# Fitting a nanobody to protocatechuate 3,4-dioxygenase

A surface that mixes oily and charged side chains asks two things of a binder. It must cover the hydrophobic groups closely enough to displace water, yet leave the polar groups beside them with either water or a hydrogen-bonding partner. Our site, on the alpha subunit of protocatechuate 3,4-dioxygenase from Actinomycetota, poses this problem: a short helical region presents valine, proline, isoleucine and leucine among acidic and basic neighbours.

All structures here are computed, and each change in binding is a model's estimate of the interface rather than a measurement.

The target sequence: MRPTPSQTVGPFFRFGLEWLESGQPRIAENSGIITIHGRVLDGEGQAVPDALVELYQEGSPSDSGSSFYRRLVDEDGRFEVDTLMPISVDADQAPHLDVNVFARGLMQRLVTRVYFEGQDANRVDPILNLVHESRRQSLVAKRTDRGFEFDIRLQGDRETVFFAW

The starting nanobody: QVQLQESGGGLVQAGGSLRLSCAASGTDFSLDSNGWYRQAPGKEREFVATIRSDGSTNYADSVKGRFTISRDNAKNTVYLQMNSLKPEDTAVYYCAVVGLRSPFKVYWGQGTQVTVSS

Residues are numbered sequentially along each chain, without an antibody numbering scheme. Substitutions are always in the nanobody, and each variant is built on and compared with the best design so far, the incumbent.

In the starting model, the nanobody's CDR3 loop lays V98 and V106 against target P126 and I127, while its F104 reaches target D98, V111, R113, I127 and F163. S33 in CDR1 and R52 in CDR2 meet target L130. The framework also takes part: Y37 and F47 rest on target V124, W108 rests on target P126, and R45 forms a salt bridge with target D92.

## F104->M

What happens when a flexible methionine replaces the phenylalanine in CDR3?

Prediction: The variant ranks lower than the starting design. F104 lies against both the hydrophobic V111, I127 and F163 of the target and its charged D98 and R113. With methionine, the model finds no reliable pose, so there are no new contacts to compare. In this version of the loop, the rigid ring may help settle the binder in place.

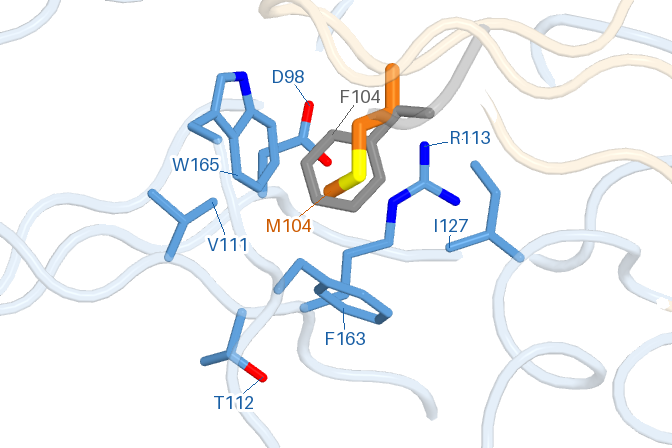
F104->M near target V111, R113, I127 and F163, with the old side chain in gray, the new one in orange and target residues in blue. Each close-up shows one of several predicted models, with close polar atoms joined by dashes; the text counts only contacts that most of the models share.

## T50->P/F104->G

How does the design respond to proline at CDR2 position 50 and glycine at 104?

Prediction: Together they are predicted to weaken binding. T50 only grazes target N129, whereas F104 covers a broad patch, and the variant's placement is uncertain. Glycine removes the whole side chain from that patch, and proline removes a backbone hydrogen-bond donor from CDR2. Either could be responsible.

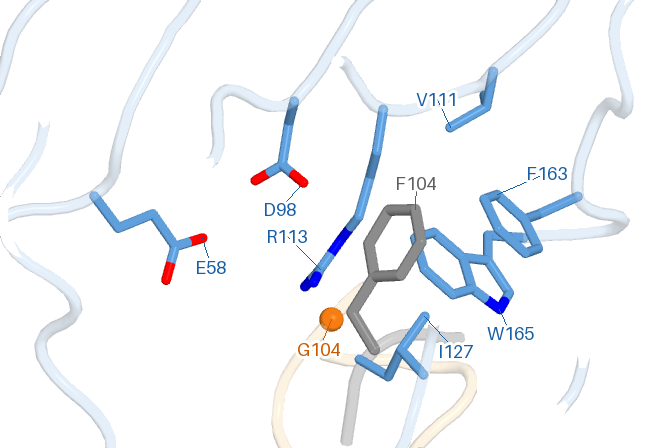
F104->G, with target V111, R113, I127 and F163 nearby.

## V106->I

What does one extra carbon at CDR3 position 106 do?

Prediction: Isoleucine ranks below valine. V106 sits against target P126 and I127, and the larger residue leaves the model without a dependable docking arrangement. Both side chains are hydrophobic and branched, so a shortage of room is a possible explanation.

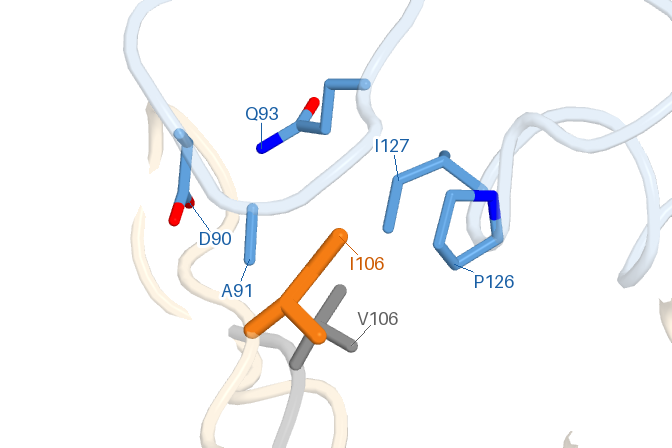
V106->I beside target Q93, P126 and I127.

## R52->K/F104->Y

How do two conservative substitutions, one in CDR2 and one in CDR3, fare together?

Prediction: This variant ranks far lower. R52 packs against target L130 and hydrogen-bonds to the backbone of N129 and L130, although it also lies near the like-charged R136. Lysine keeps the charge but lacks arginine's flat array of hydrogen-bond donors. Tyrosine adds a hydroxyl to a ring that faces partly hydrophobic surroundings. Both are plausible costs, but the new pose is too uncertain to show either.

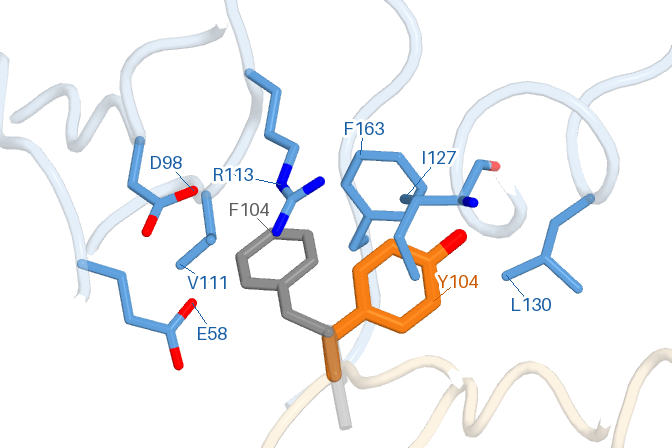
F104->Y laid onto the earlier design's pose, near target V111, R113, I127 and F163.

## N58->L/V106->T

What if CDR2 trades a polar residue for a hydrophobic one while CDR3 does the reverse?

Prediction: Binding is expected to weaken. The nanobody's N58 brushes target N129, E133 and R136, a polar setting for leucine. Threonine resembles valine in shape but would bring a hydroxyl toward target P126 and I127. No trustworthy pose emerges, and the two effects cannot be separated.

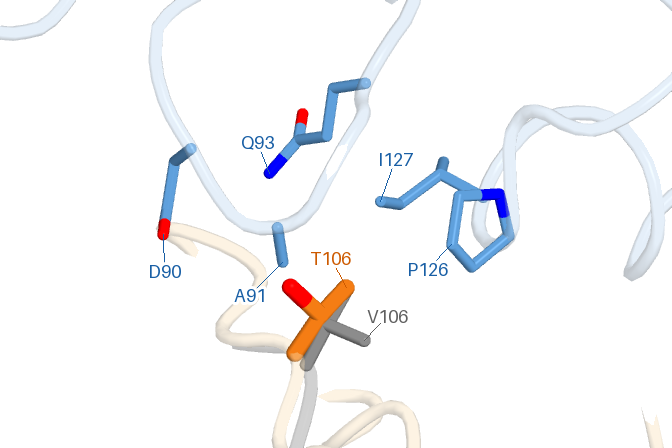
V106->T with target Q93, P126 and I127.

## S33->I

How does a branched hydrocarbon compare with serine in CDR1?

Prediction: The substitution ranks lower. S33 touches target L130, which might seem a natural partner for isoleucine, yet the model cannot place the variant with confidence. Branching next to the backbone may fit poorly here, or the serine's polarity may be missed.

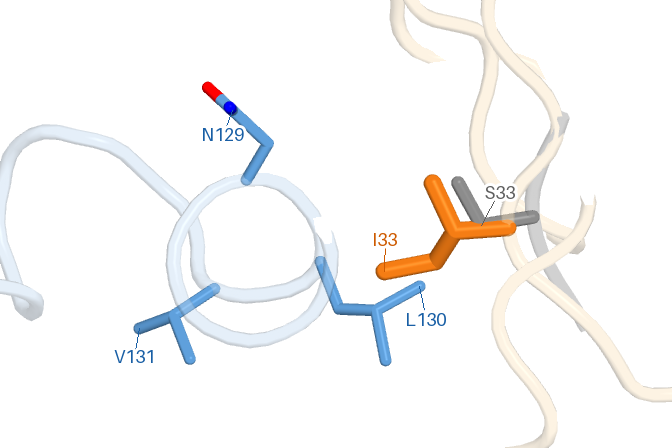
S33->I overlaid on the earlier design's pose, beside target N129, L130 and V131.

## P103->G/F104->N

What follows from putting glycine and asparagine side by side in CDR3?

Prediction: The pair is predicted to weaken binding sharply. P103 has no consistent target contact in the starting design, but its ring restricts the backbone next to F104. Glycine probably loosens the loop, while asparagine offers a small polar amide to target V111, I127 and F163. The variant has no well-defined pose in which to check either idea.

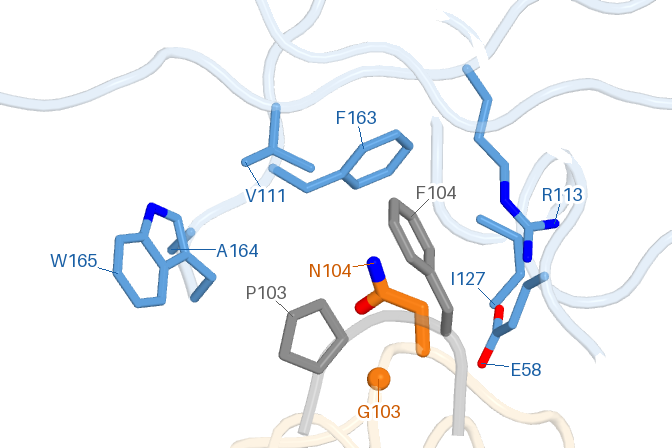
P103->G/F104->N placed on the earlier design's pose, near target E58, V111, R113, I127 and F163.

## F104->L

Can leucine stand in for phenylalanine in CDR3?

Prediction: Leucine ranks lower, so the starting design remains the incumbent. The contacts of F104 again give way to an unresolved pose. As with methionine, hydrophobicity alone appears insufficient in the starting loop, where shape may matter too.

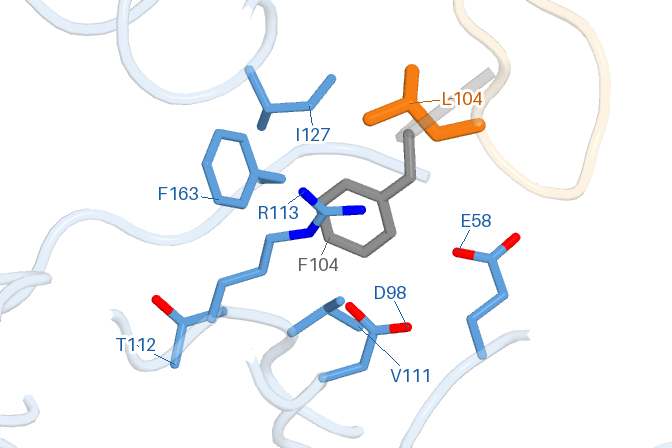
F104->L superimposed on the earlier design's pose, with target V111, R113, I127 and F163.

## V98->I/S102->P

What do a longer side chain at 98 and a proline at 102 do to CDR3?

Prediction: The variant ranks higher and becomes the incumbent. I98 meets the same target residues as valine did, P126, I127 and L130, with more hydrocarbon available to cover them. S102 had no persistent contact, and P102 only skims target Y56 and V111.

The contacts also shift in CDR2. T50 now packs against target N129 and L130 and hydrogen-bonds to the N129 backbone, while R52 is no longer close to the like-charged target R136. Fuller packing, a stiffer loop or both may have reseated the nanobody. Both substitutions are carried forward.

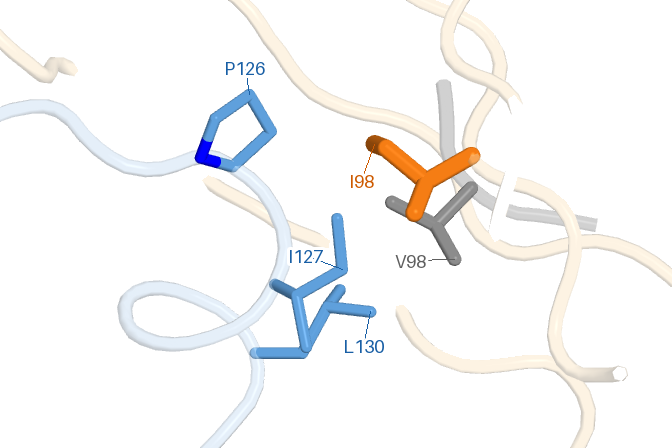
V98->I against target P126, I127 and L130.

## F104->M with I98 and P102 in place

How does methionine at 104 fare in the altered loop?

Prediction: This time it is predicted to strengthen binding, and it joins the incumbent. M104 keeps the backbone hydrogen bond to target Q93 that F104 makes in this background, along with the packing against R113, I127 and F163. It gives up target D98 and V111, but nearby the nanobody's L100 gains target F163 and its P102 gains target W165.

A flexible side chain may let the stiffened loop settle against those aromatic rings. The same substitution ranked lower in the starting design, so its value depends on the rest of the loop.

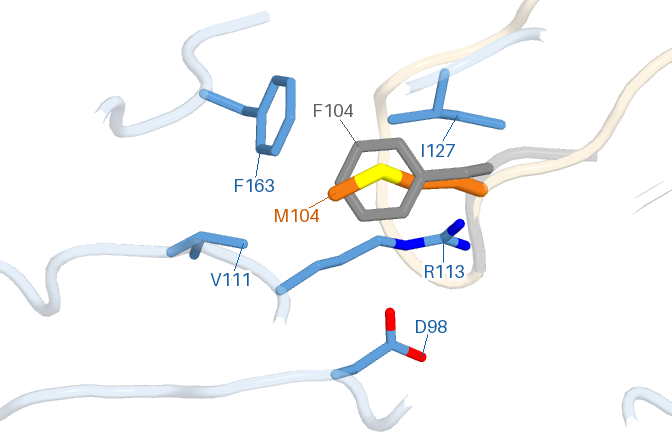
F104->M among target D98, V111, R113, I127 and F163.

## N58->L/I98->V

What happens with leucine at CDR2 position 58 and valine back at 98?

Prediction: The variant falls far below the incumbent. In the incumbent, N58 hydrogen-bonds to the backbone of target N129, L130 and V131. Leucine's side chain cannot do this, and it rests against target H132 instead. V98 still reaches target I127 and L130, and also touches P126.

Elsewhere, T50 loses its bond to the N129 backbone and its packing on L130, and R45 loses a bond to the backbone of target D92. Removing the amide is a plausible cause, though the smaller residue at 98 may contribute.

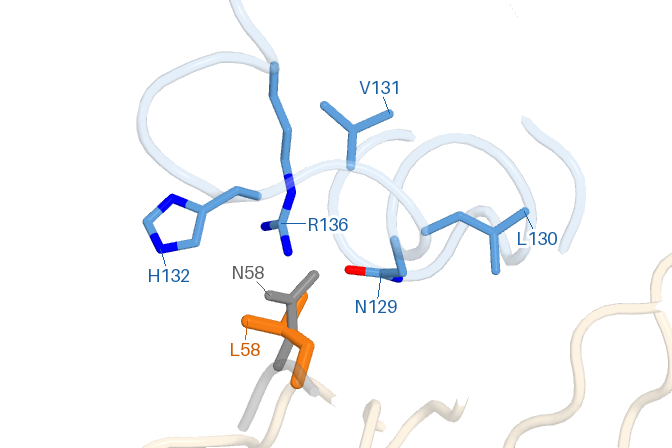
N58->L near target N129, L130, V131 and H132.

## P103->N

What does asparagine at CDR3 position 103 do on its own?

Prediction: A large loss of binding is predicted. P103 now packs against target E58, whereas asparagine makes only glancing contact with E58 and R113. More distant hydrogen bonds also disappear: those from Y37 and T50 to target N129, and from R45 to the backbone of target D92. Such widespread losses suggest that the proline holds CDR3 in a shape that positions the whole binder.

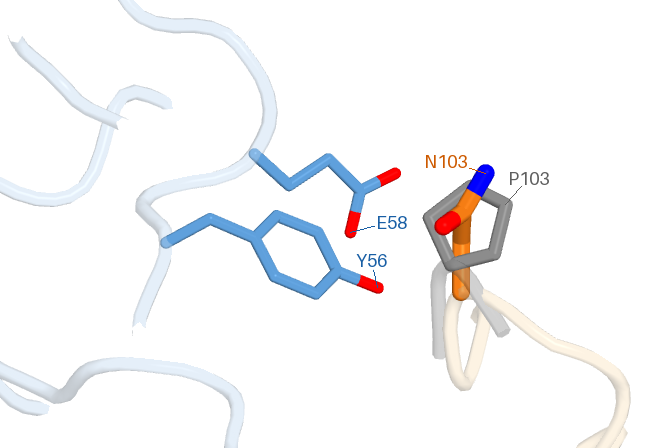
P103->N beside target Y56 and E58.

## R52->Y/K105->R

How does tyrosine in CDR2 combine with arginine in CDR3?

Prediction: The combination ranks lower. Y52 keeps a hydrogen bond to the backbone of target L130 but loses arginine's packing against that residue. K105 only brushed target Q93, while R105 forms a salt bridge with target E58. The nanobody's E44 also gains a salt bridge, with target R123, and touches V124.

Meanwhile, Y37 exchanges its bond to target N129 for one to the P126 backbone, T50 loses its bond to the N129 backbone, and R45 loses its bond to the D92 backbone. The new salt bridges apparently do not make up for the disturbed hydrogen bonds.

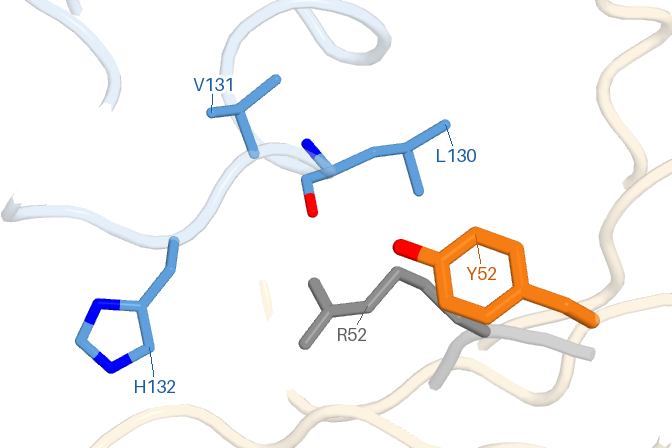
R52->Y with target L130, V131 and H132.

## I98->V/M104->F

What if positions 98 and 104 return to their starting residues while P102 stays?

Prediction: The variant ranks much lower than the incumbent. Local contacts explain little: V98 touches target P126, I127 and L130, and F104 has the same partners as M104. Farther off, R45 loses its packing and backbone hydrogen bond with target D92, and T50 slips off target L130. Evidently P102 alone cannot sustain the incumbent's predicted fit.

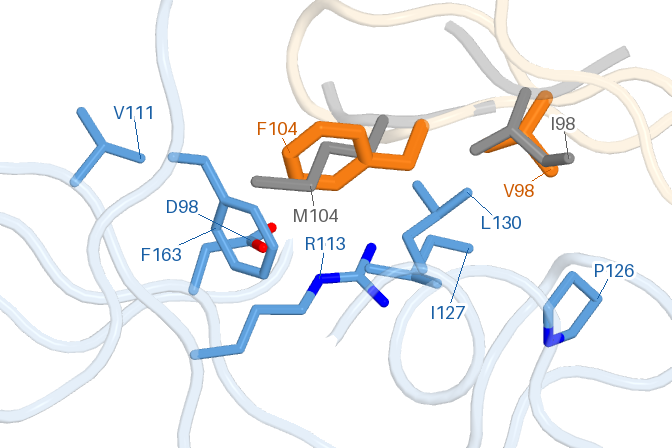
I98->V/M104->F near target R113, P126, I127, L130 and F163.

## S33->H

How does histidine compare with serine in CDR1?

Prediction: Histidine is predicted to strengthen binding and is kept. Both residues pack against target L130, so the contacts do not explain the gain. A flat, polar ring may cover more of the leucine while remaining compatible with water. Isoleucine ranked lower here, though in the starting background, so the comparison is indirect.

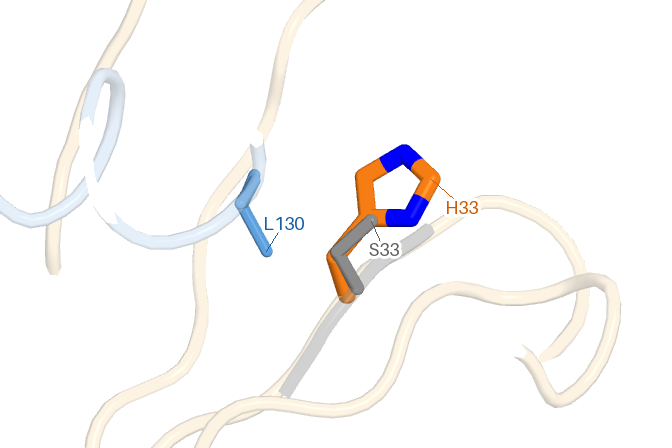
S33->H next to target L130.

## What this target wants from a binder

The best design carries S33->H/V98->I/S102->P/F104->M. It ranks far above the start, and its interface is confidently predicted.

The final sequence: QVQLQESGGGLVQAGGSLRLSCAASGTDFSLDHNGWYRQAPGKEREFVATIRSDGSTNYADSVKGRFTISRDNAKNTVYLQMNSLKPEDTAVYYCAVIGLRPPMKVYWGQGTQVTVSS

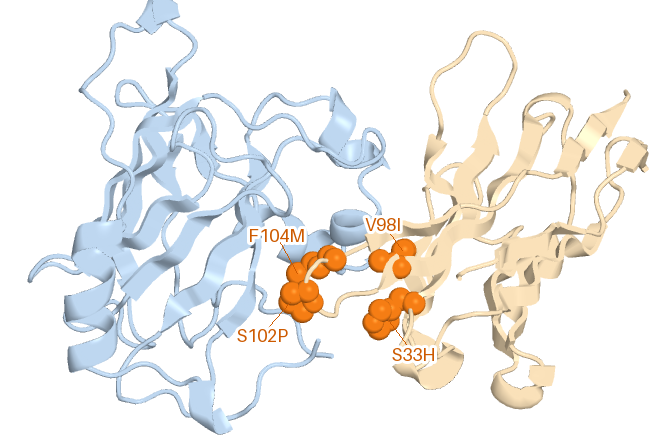
The final complex, with the target in pale blue, the nanobody in pale orange and the side chains that differ from the start as orange spheres.

The predictions favor close hydrophobic cover of target P126, I127 and L130, supplied by the nanobody's I98, L100 and V106, with H33 and R52 also resting on L130. At 106, valine is preferred to the larger isoleucine in the one background tested.

In CDR3, the favored arrangement has prolines at 102 and 103, against target W165 and E58, and M104 against target R113, I127 and F163. Methionine earns its place only after I98 and P102 arrive. In the starting loop, phenylalanine ranks higher.

The polar border calls for hydrogen-bonding side chains. The nanobody's T50 and N58 engage the target backbone from N129 to V131, Y37 bonds to target N129, and R45 and W108 hold target D92. These three framework residues were never varied, so their support comes from modelled contacts alone.

The predictions argue against replacing P103 with a more flexible residue. Less directly, since those substitutions came in pairs, they discourage leucine at 58, a small or polar residue at 104, replacing R52, and adding salt bridges at the expense of the hydrogen bonds around target N129.